Fitting a two-helix minibinder to ribosomal protein uL23

An arginine stands out on one strand of the bacterial large ribosomal subunit protein uL23, a positive charge among leucine, proline and isoleucine neighbours. This protein is our target, and our binder is a pair of helices, 64 residues in all.

Target sequence: MKDYRDIILRPVITEKSMKLMADDNKVTFKVAPTANKIEVRNAVEKLFNVKVTNVNILNTADKKKRVGRHTGVVRGFKKAVVTLAEGSSINLFGEE

Starting binder: QNFEKEIEEAIKTHQREEEKLKKKGELSEKMEKAAENYFKIDLKIILERMIKELEKELEKKEHH

Here is the predicted structure of the unmutated complex.
Amino acid sequence: MKDYRDIILRPVITEKSMKLMADDNKVTFKVAPTANKIEVRNAVEKLFNVKVTNVNILNTADKKKRVGRHTGVVRGFKKAVVTLAEGSSINLFGEE
Amino acid sequence: QNFEKEIEEAIKTHQREEEKLKKKGELSEKMEKAAENYFKIDLKIILERMIKELEKELEKKEHH
């Protein structure tokens, strides 16, 4: 029902997510707030032509931060940590 | 949609995260490859949304 191109919004690129990819073959994404595990798996497999063995979905909480006399809000988002099958890796842009 | 801005943000993110690792002395070959893979993933996602927009435009033209 939803287009798989609307499920995966953007990769979460941090030192932690890069370590997970390097060490555990895990890729971290920001996903649509309505996405479930099945939708995320299907979208990743179609977008990147890989096999997924596991999906962990997290909701990050909004955080309030104070800087001097001001209060700001860091908005939460839905995050998915996707485990790729052993020997399966994302291969983009023509490594043959 | 503003895909040029999304591409620029992907480039900036890649440069920024690699610089952080380099400053910490943690830019190993494995970490550099992970950073490159994430950059390619970011661009792929942007590209797929561009393709979807083009498909929508072509569908409109089929009606007139």

All structures and outcomes here come from a prediction model, and real binding may differ. Each step edits the baseline, the best binder so far, and is judged against it.

Q: The binder's Lys30 rests on target Ala22 and forms a salt bridge with Asp23. True or false: Lys30Trp binds less tightly than the baseline.

A: True, predicted binding is weaker. Tryptophan touches target Lys19 and Ala22 but forfeits the bridge, while binder Met31 shifts off target Met18 and Lys19. Both losses probably matter.

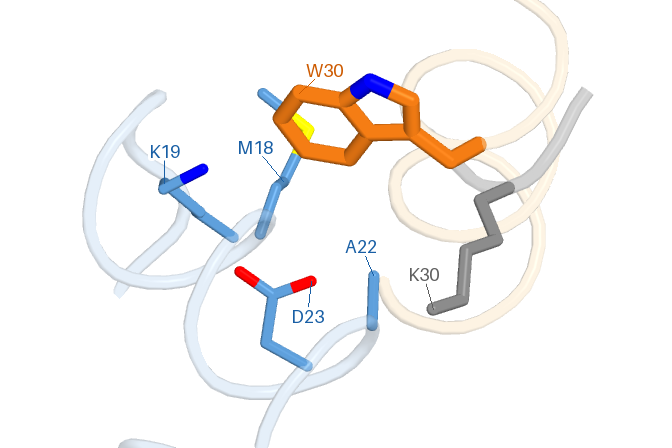
Lys30Trp, with the old side chain gray, the new one orange, and target Met18, Lys19, Ala22 and Asp23 blue. Dashes in these pictures mark polar contacts in a single prediction; some don't hold up in repeat predictions, and the text doesn't count them.

Q: Binder Glu9 grazes target Arg10, Asn37 meets target Met21, and Arg49 hydrogen-bonds to target Leu9's backbone. Would Glu9Pro + Asn37Asp + Arg49Phe outcompete the baseline?

A: No, it is predicted to lose badly, with no reliable binding position. Proline may disrupt the first helix, though any of the edits could contribute.

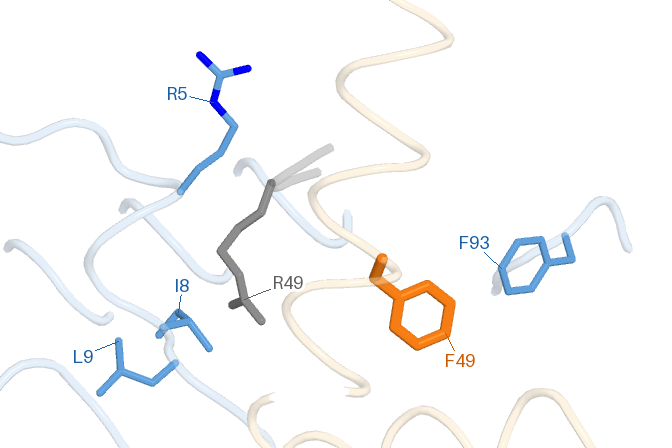
Arg49Phe overlaid on the earlier pose, near target Arg5, Ile8 and Leu9.

Q: Binder Ala34 nestles against target Met18 and Met21, Leu43 has no lasting contact, and Glu48 lies along target Arg5 and Leu47. How does Ala34Asp + Leu43Phe + Glu48Asp rate?

A: Very harmful, by prediction, and no convincing complex emerges. Burying a charge against methionines is one possible cause.

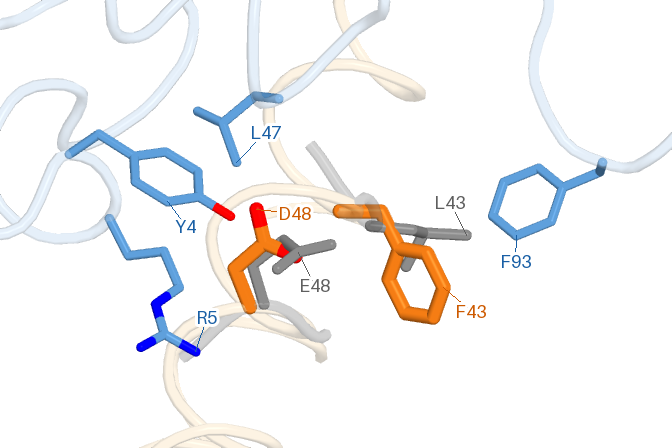
Leu43Phe + Glu48Asp overlaid on the earlier pose, near target Arg5, Leu47 and Phe93.

Q: Binder Lys44 leans on target Phe48 and Leu92. Does Lys44Ala weaken binding?

A: No, computed binding looks unaffected. Alanine only brushes those residues, so the long side chain seems dispensable. Ties leave the baseline unchanged.

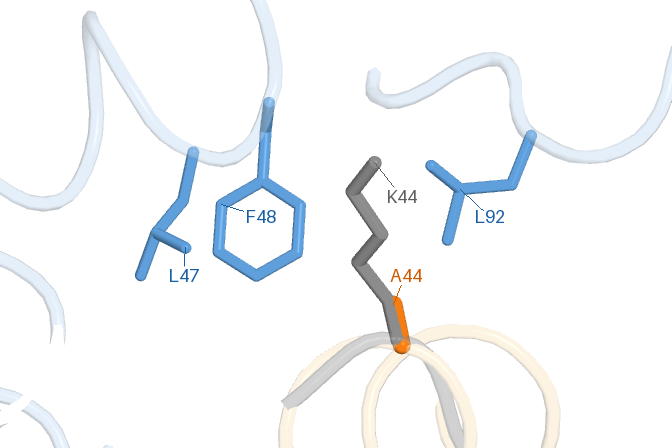
Lys44Ala beside target Leu47, Phe48 and Leu92.

Q: Binder Tyr38 sits among target Pro11, Ile13, Ser17, Met18, Met21 and Val27, hydrogen-bonding to Thr28's backbone. Binder Lys44 still meets target Phe48 and Leu92. Would Tyr38Trp + Lys44Arg strengthen the grip?

A: No, the modelled grip is far weaker, and the binder's placement becomes uncertain. Tryptophan may not fit tyrosine's niche, although the arginine is not tested separately.

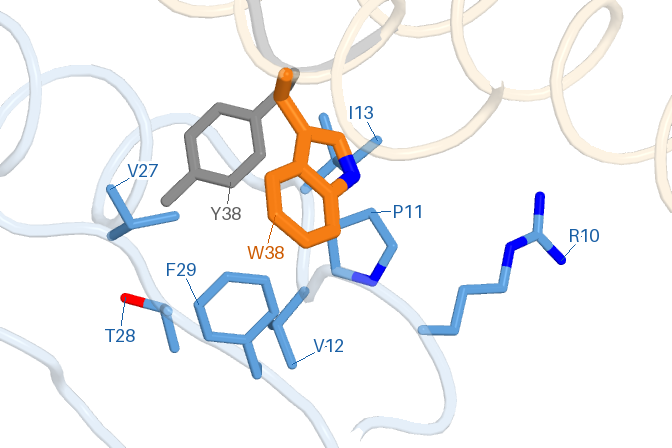
Tyr38Trp overlaid on the earlier pose, near target Pro11, Ile13, Val27 and Thr28.

Q: Binder Asp42 touches target Pro11 and forms a salt bridge with Arg10, the strand's arginine. True or false: Asp42Trp loosens binding.

A: False, it is predicted to bind more tightly and becomes the baseline. Tryptophan covers target Arg10 and Pro11 and reaches Ile13. A broad ring can lie against both arginine and nonpolar side chains, which apparently outweighs the lost bridge.

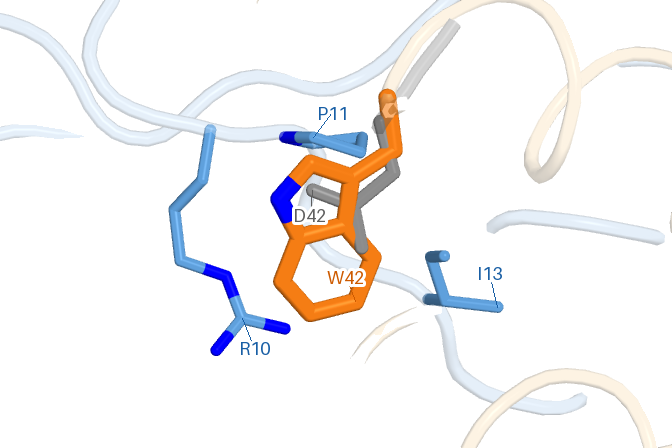
Asp42Trp beside target Arg10, Pro11 and Ile13.

Q: Binder Lys52 contacts target Asp3 and Arg5 and pairs with Asp6. Would Lys52Leu outcompete the baseline?

A: Plausibly not; the predictions are evenly matched. Leucine keeps the contacts with target Asp3 and Arg5, and losing the bridge seems to cost little.

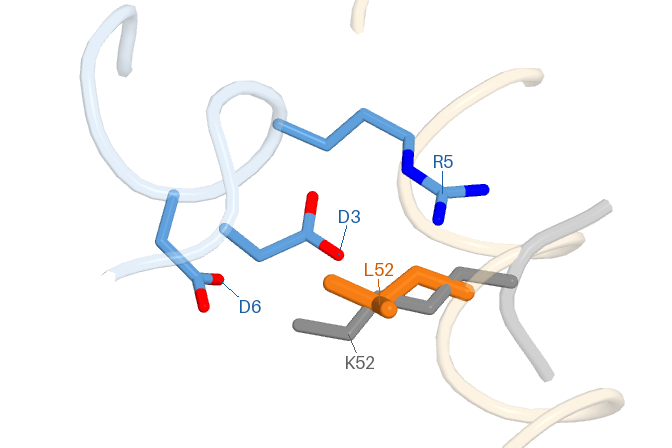
Lys52Leu beside target Asp3, Arg5 and Asp6.

Q: Binder Lys56 has no consistent target partner. How does Lys56Arg rate?

A: Most likely neutral for predicted binding. Arginine finds no partner either.

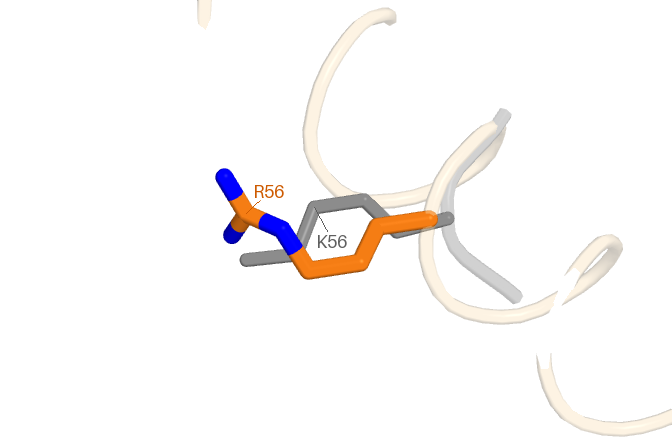
Lys56Arg, with no target residue close enough to draw.

Q: Binder Lys12 and Glu36 make no regular contact, while Lys40 touches target Leu92. Does Lys12Arg + Glu36Asp + Lys40Met weaken binding?

A: No, modelled binding holds level. Methionine trades target Leu92 for Phe93, perhaps an even exchange, and the other two remain unengaged.

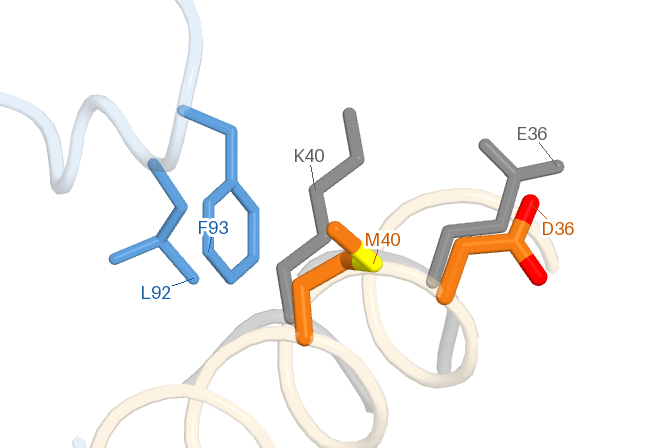
Lys40Met + Glu36Asp with target Leu92 and Phe93.

Q: Binder Leu21 lies against target Glu15 and Met18, and Ile41 tucks among target Pro11, Phe29, Phe48 and Ile90. Would Leu21Lys + Ile41Trp strengthen the grip?

A: No, the expected grip is much weaker, with no dependable pose. Tryptophan may overfill the hydrophobic pocket, and lysine may suit target Met18 poorly.

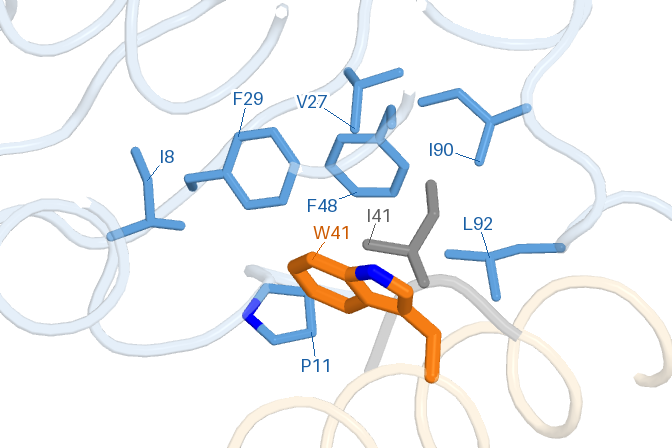
Ile41Trp with target Pro11, Phe29, Phe48 and Ile90.

Q: Glu26, in the binder's loop, sits near the likewise negative target Glu15. Binder Lys40 touches target Leu92, and Lys56 is free. True or false: Glu26Leu + Lys40Met + Lys56Arg binds less tightly.

A: False, computed binding tightens, and all three edits join the baseline. Leu26 rests against target Glu15, Met40 spans target Leu92 and Phe93, and Arg56 stays free. Replacing repulsion with packing could explain the gain, but the loop edit is never tested alone.

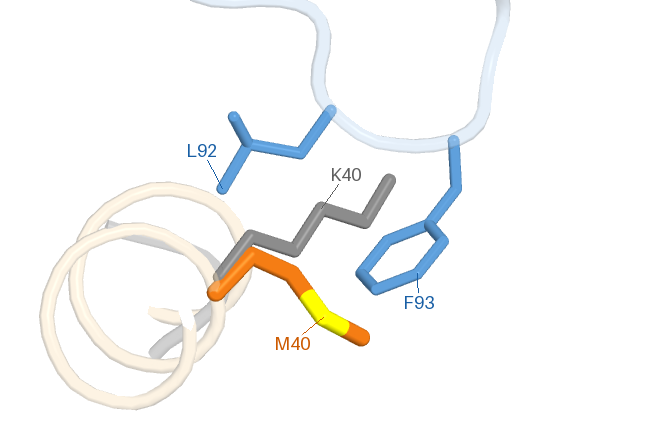
Lys40Met beside target Leu92 and Phe93.

Q: Binder Glu32 lacks a partner, Glu48 meets target Arg5 and Leu47, and Arg49 now hydrogen-bonds to target Ile8's backbone. Would Glu32Lys + Glu48Met + Arg49Ala outcompete the baseline?

A: Probably not; the model suggests a draw. Lys32 stays unengaged, Met48 keeps the same neighbours, and Ala49 drops the hydrogen bond, which may therefore be worth little.

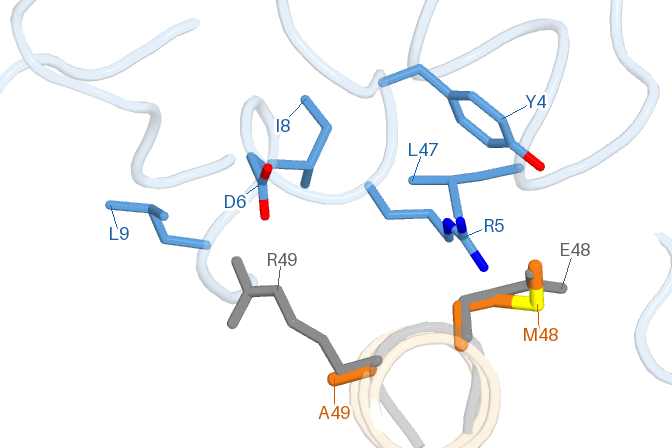
Glu48Met + Arg49Ala with target Arg5, Ile8 and Leu47.

Q: Binder Ala35 only just reaches target Met18. How does Ala35Leu rate?

A: Neutral, the prediction suggests. Leucine presses on target Met18, but binder Leu21 loses touch with target Glu15, possibly cancelling any gain.

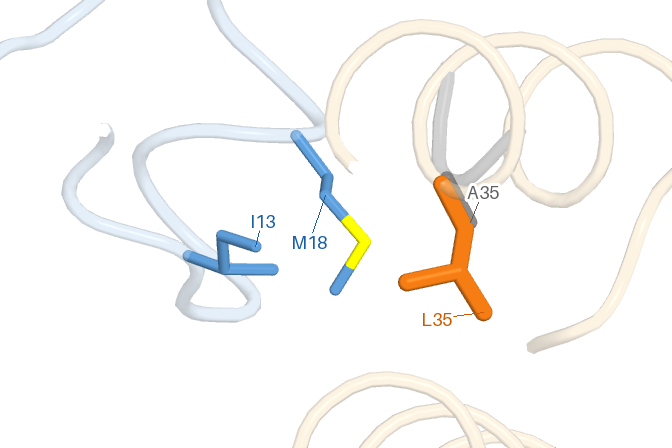
Ala35Leu with target Ile13 and Met18.

Q: Binder Tyr38 fills its niche and bonds to target Thr28, while Trp42 covers target Arg10, Pro11 and Ile13. Does Tyr38Phe + Trp42Phe weaken binding?

A: Yes, predicted binding falls sharply. Phe38, lacking the hydroxyl, loses the hydrogen bond and target Val27, while the smaller Phe42 misses target Ile13. Either edit or both could be responsible.

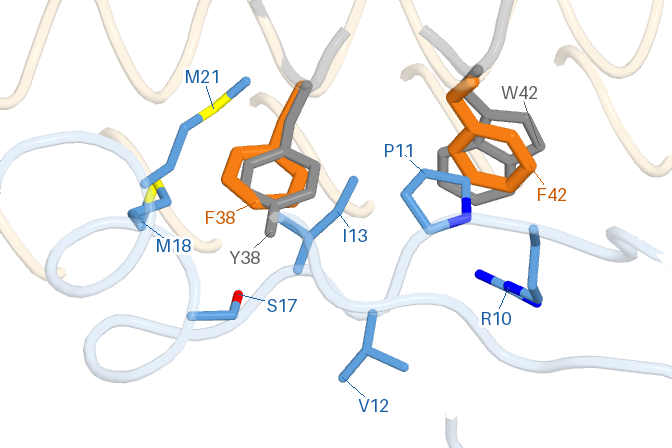
Tyr38Phe + Trp42Phe with target Arg10, Pro11, Ile13 and Met18.

Q: Binder Lys30 meets target Ala22 and Asp23, Met31 lies on target Met18 and Lys19, and Glu55 pairs with target Arg5. Would Lys30Ala + Met31Gln + Glu55Met strengthen the grip?

A: No, the computed grip weakens greatly. The salt bridges to target Asp23 and Arg5 vanish, polar Gln31 scarcely reaches target Met18, and binder Leu26 leaves target Glu15. These losses may well add up.

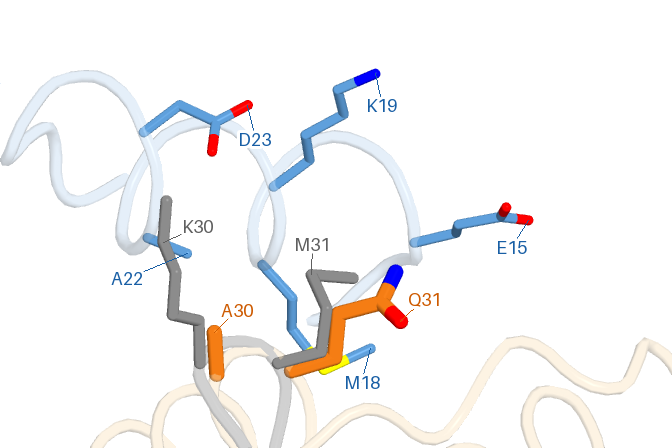
Met31Gln + Lys30Ala with target Met18, Lys19, Ala22 and Asp23.

Q: Binder Glu9 now forms a salt bridge with target Arg10. True or false: Glu9Arg binds less tightly.

A: False, predicted binding is roughly equal. Two positive charges now sit close together, so the contacts don't explain the tie.

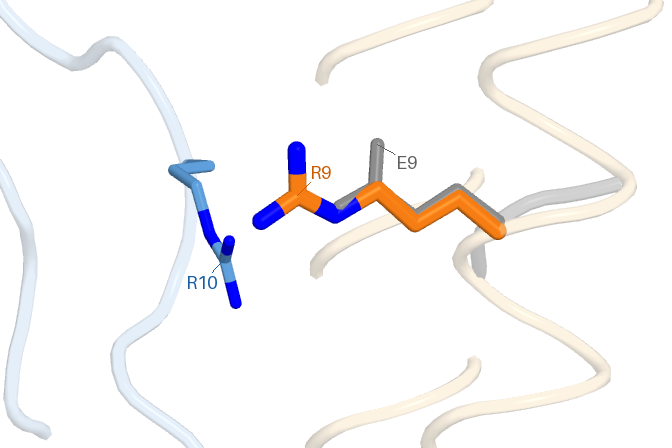
Glu9Arg beside target Arg10.

Q: Binder Arg49 bonds to target Ile8's backbone, and Lys52 contacts target Asp3, Arg5 and Asp6. Would Arg49Gln + Lys52Leu outcompete the baseline?

A: Yes, it is expected to, and both edits carry forward. Gln49 keeps the hydrogen bond, Leu52 rests on target Asp3 and Arg5, and binder Arg56 takes over the bridge to target Asp6. Lys52Leu alone was neutral earlier, so the gain may depend on Gln49, on having Arg56, or on both.

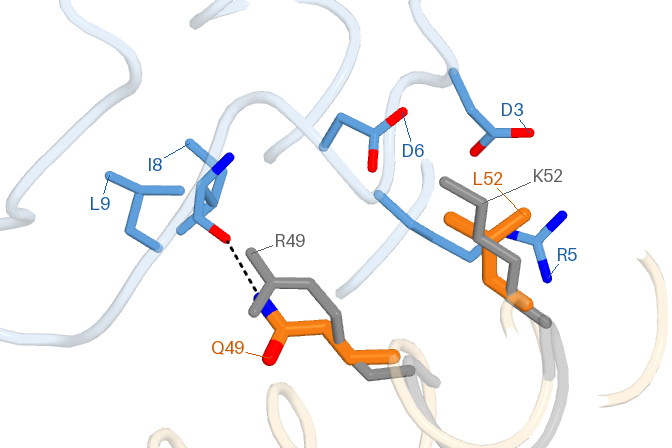
Lys52Leu + Arg49Gln with target Asp3, Arg5, Asp6 and Ile8.

Q: Glu19, on the binder's first helix, makes no lasting target contact. How does Glu19Ala rate?

A: Most likely neutral, by prediction. Alanine is equally unengaged, and contacts elsewhere, including binder Gln49's hydrogen bond, fade without evident cost.

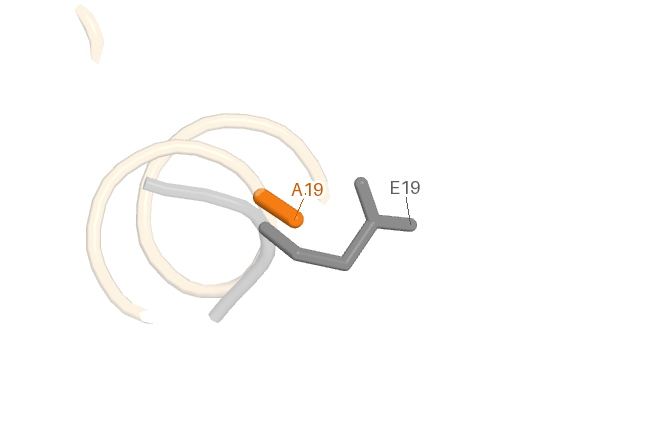
Glu19Ala, with no target residue near enough to show.

Q: Lys61, near the binder's tail, has no steady partner. Does Lys61Glu weaken binding?

A: No, modelled binding looks unchanged, presumably because neither charge engages the target.

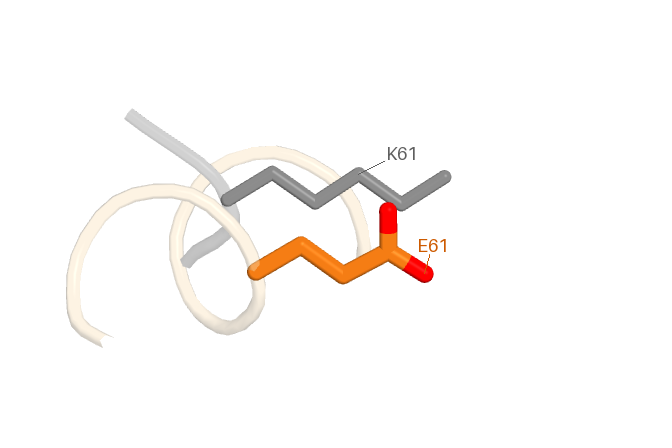
Lys61Glu, with no target residue in range.

The best design carries Glu26Leu + Lys40Met + Asp42Trp + Arg49Gln + Lys52Leu + Lys56Arg. It is predicted to bind far better than the start, with a confidently modelled interface.

Final binder: QNFEKEIEEAIKTHQREEEKLKKKGLLSEKMEKAAENYFMIWLKIILEQMILELERELEKKEHH

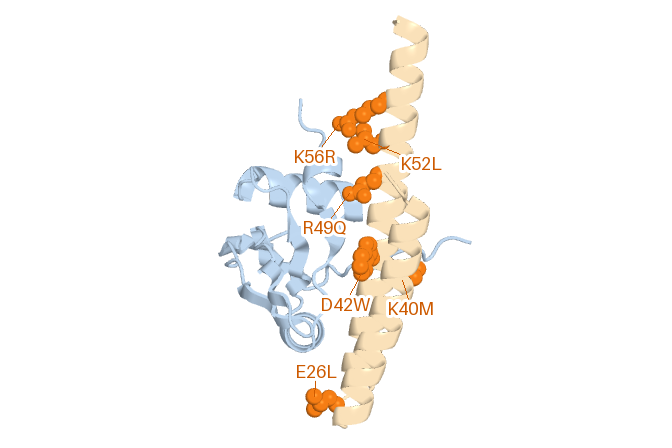
The final complex, with the target pale blue, the binder pale orange and the changed side chains as orange spheres.

The predictions favor a hydrophobic core on the binder's second helix. Tyr38 packs widely and bonds to target Thr28, Ile41 and Ile45 meet target Phe29 and Phe48, and Met31 and small Ala34 lie against target Met18. Trp42, the only edit that helps on its own, spreads across target Arg10, Pro11 and Ile13.

Around that core, they favor binder Lys30, Glu55 and Arg56 opposite target Asp23, Arg5 and Asp6 respectively, along with leucines at binder positions 26 and 52, methionine at 40 and glutamine at 49, though most of that evidence comes from combined edits. Binder positions 9, 19, 35, 44 and 61 each tolerate a substitution. The predictions argue against tryptophan at 30 and, less certainly because other edits came along, against proline within a helix, charges at 21 or 34, glutamine at 31, extra bulk at 38 or 41, and trimming both Tyr38 and Trp42 to phenylalanine.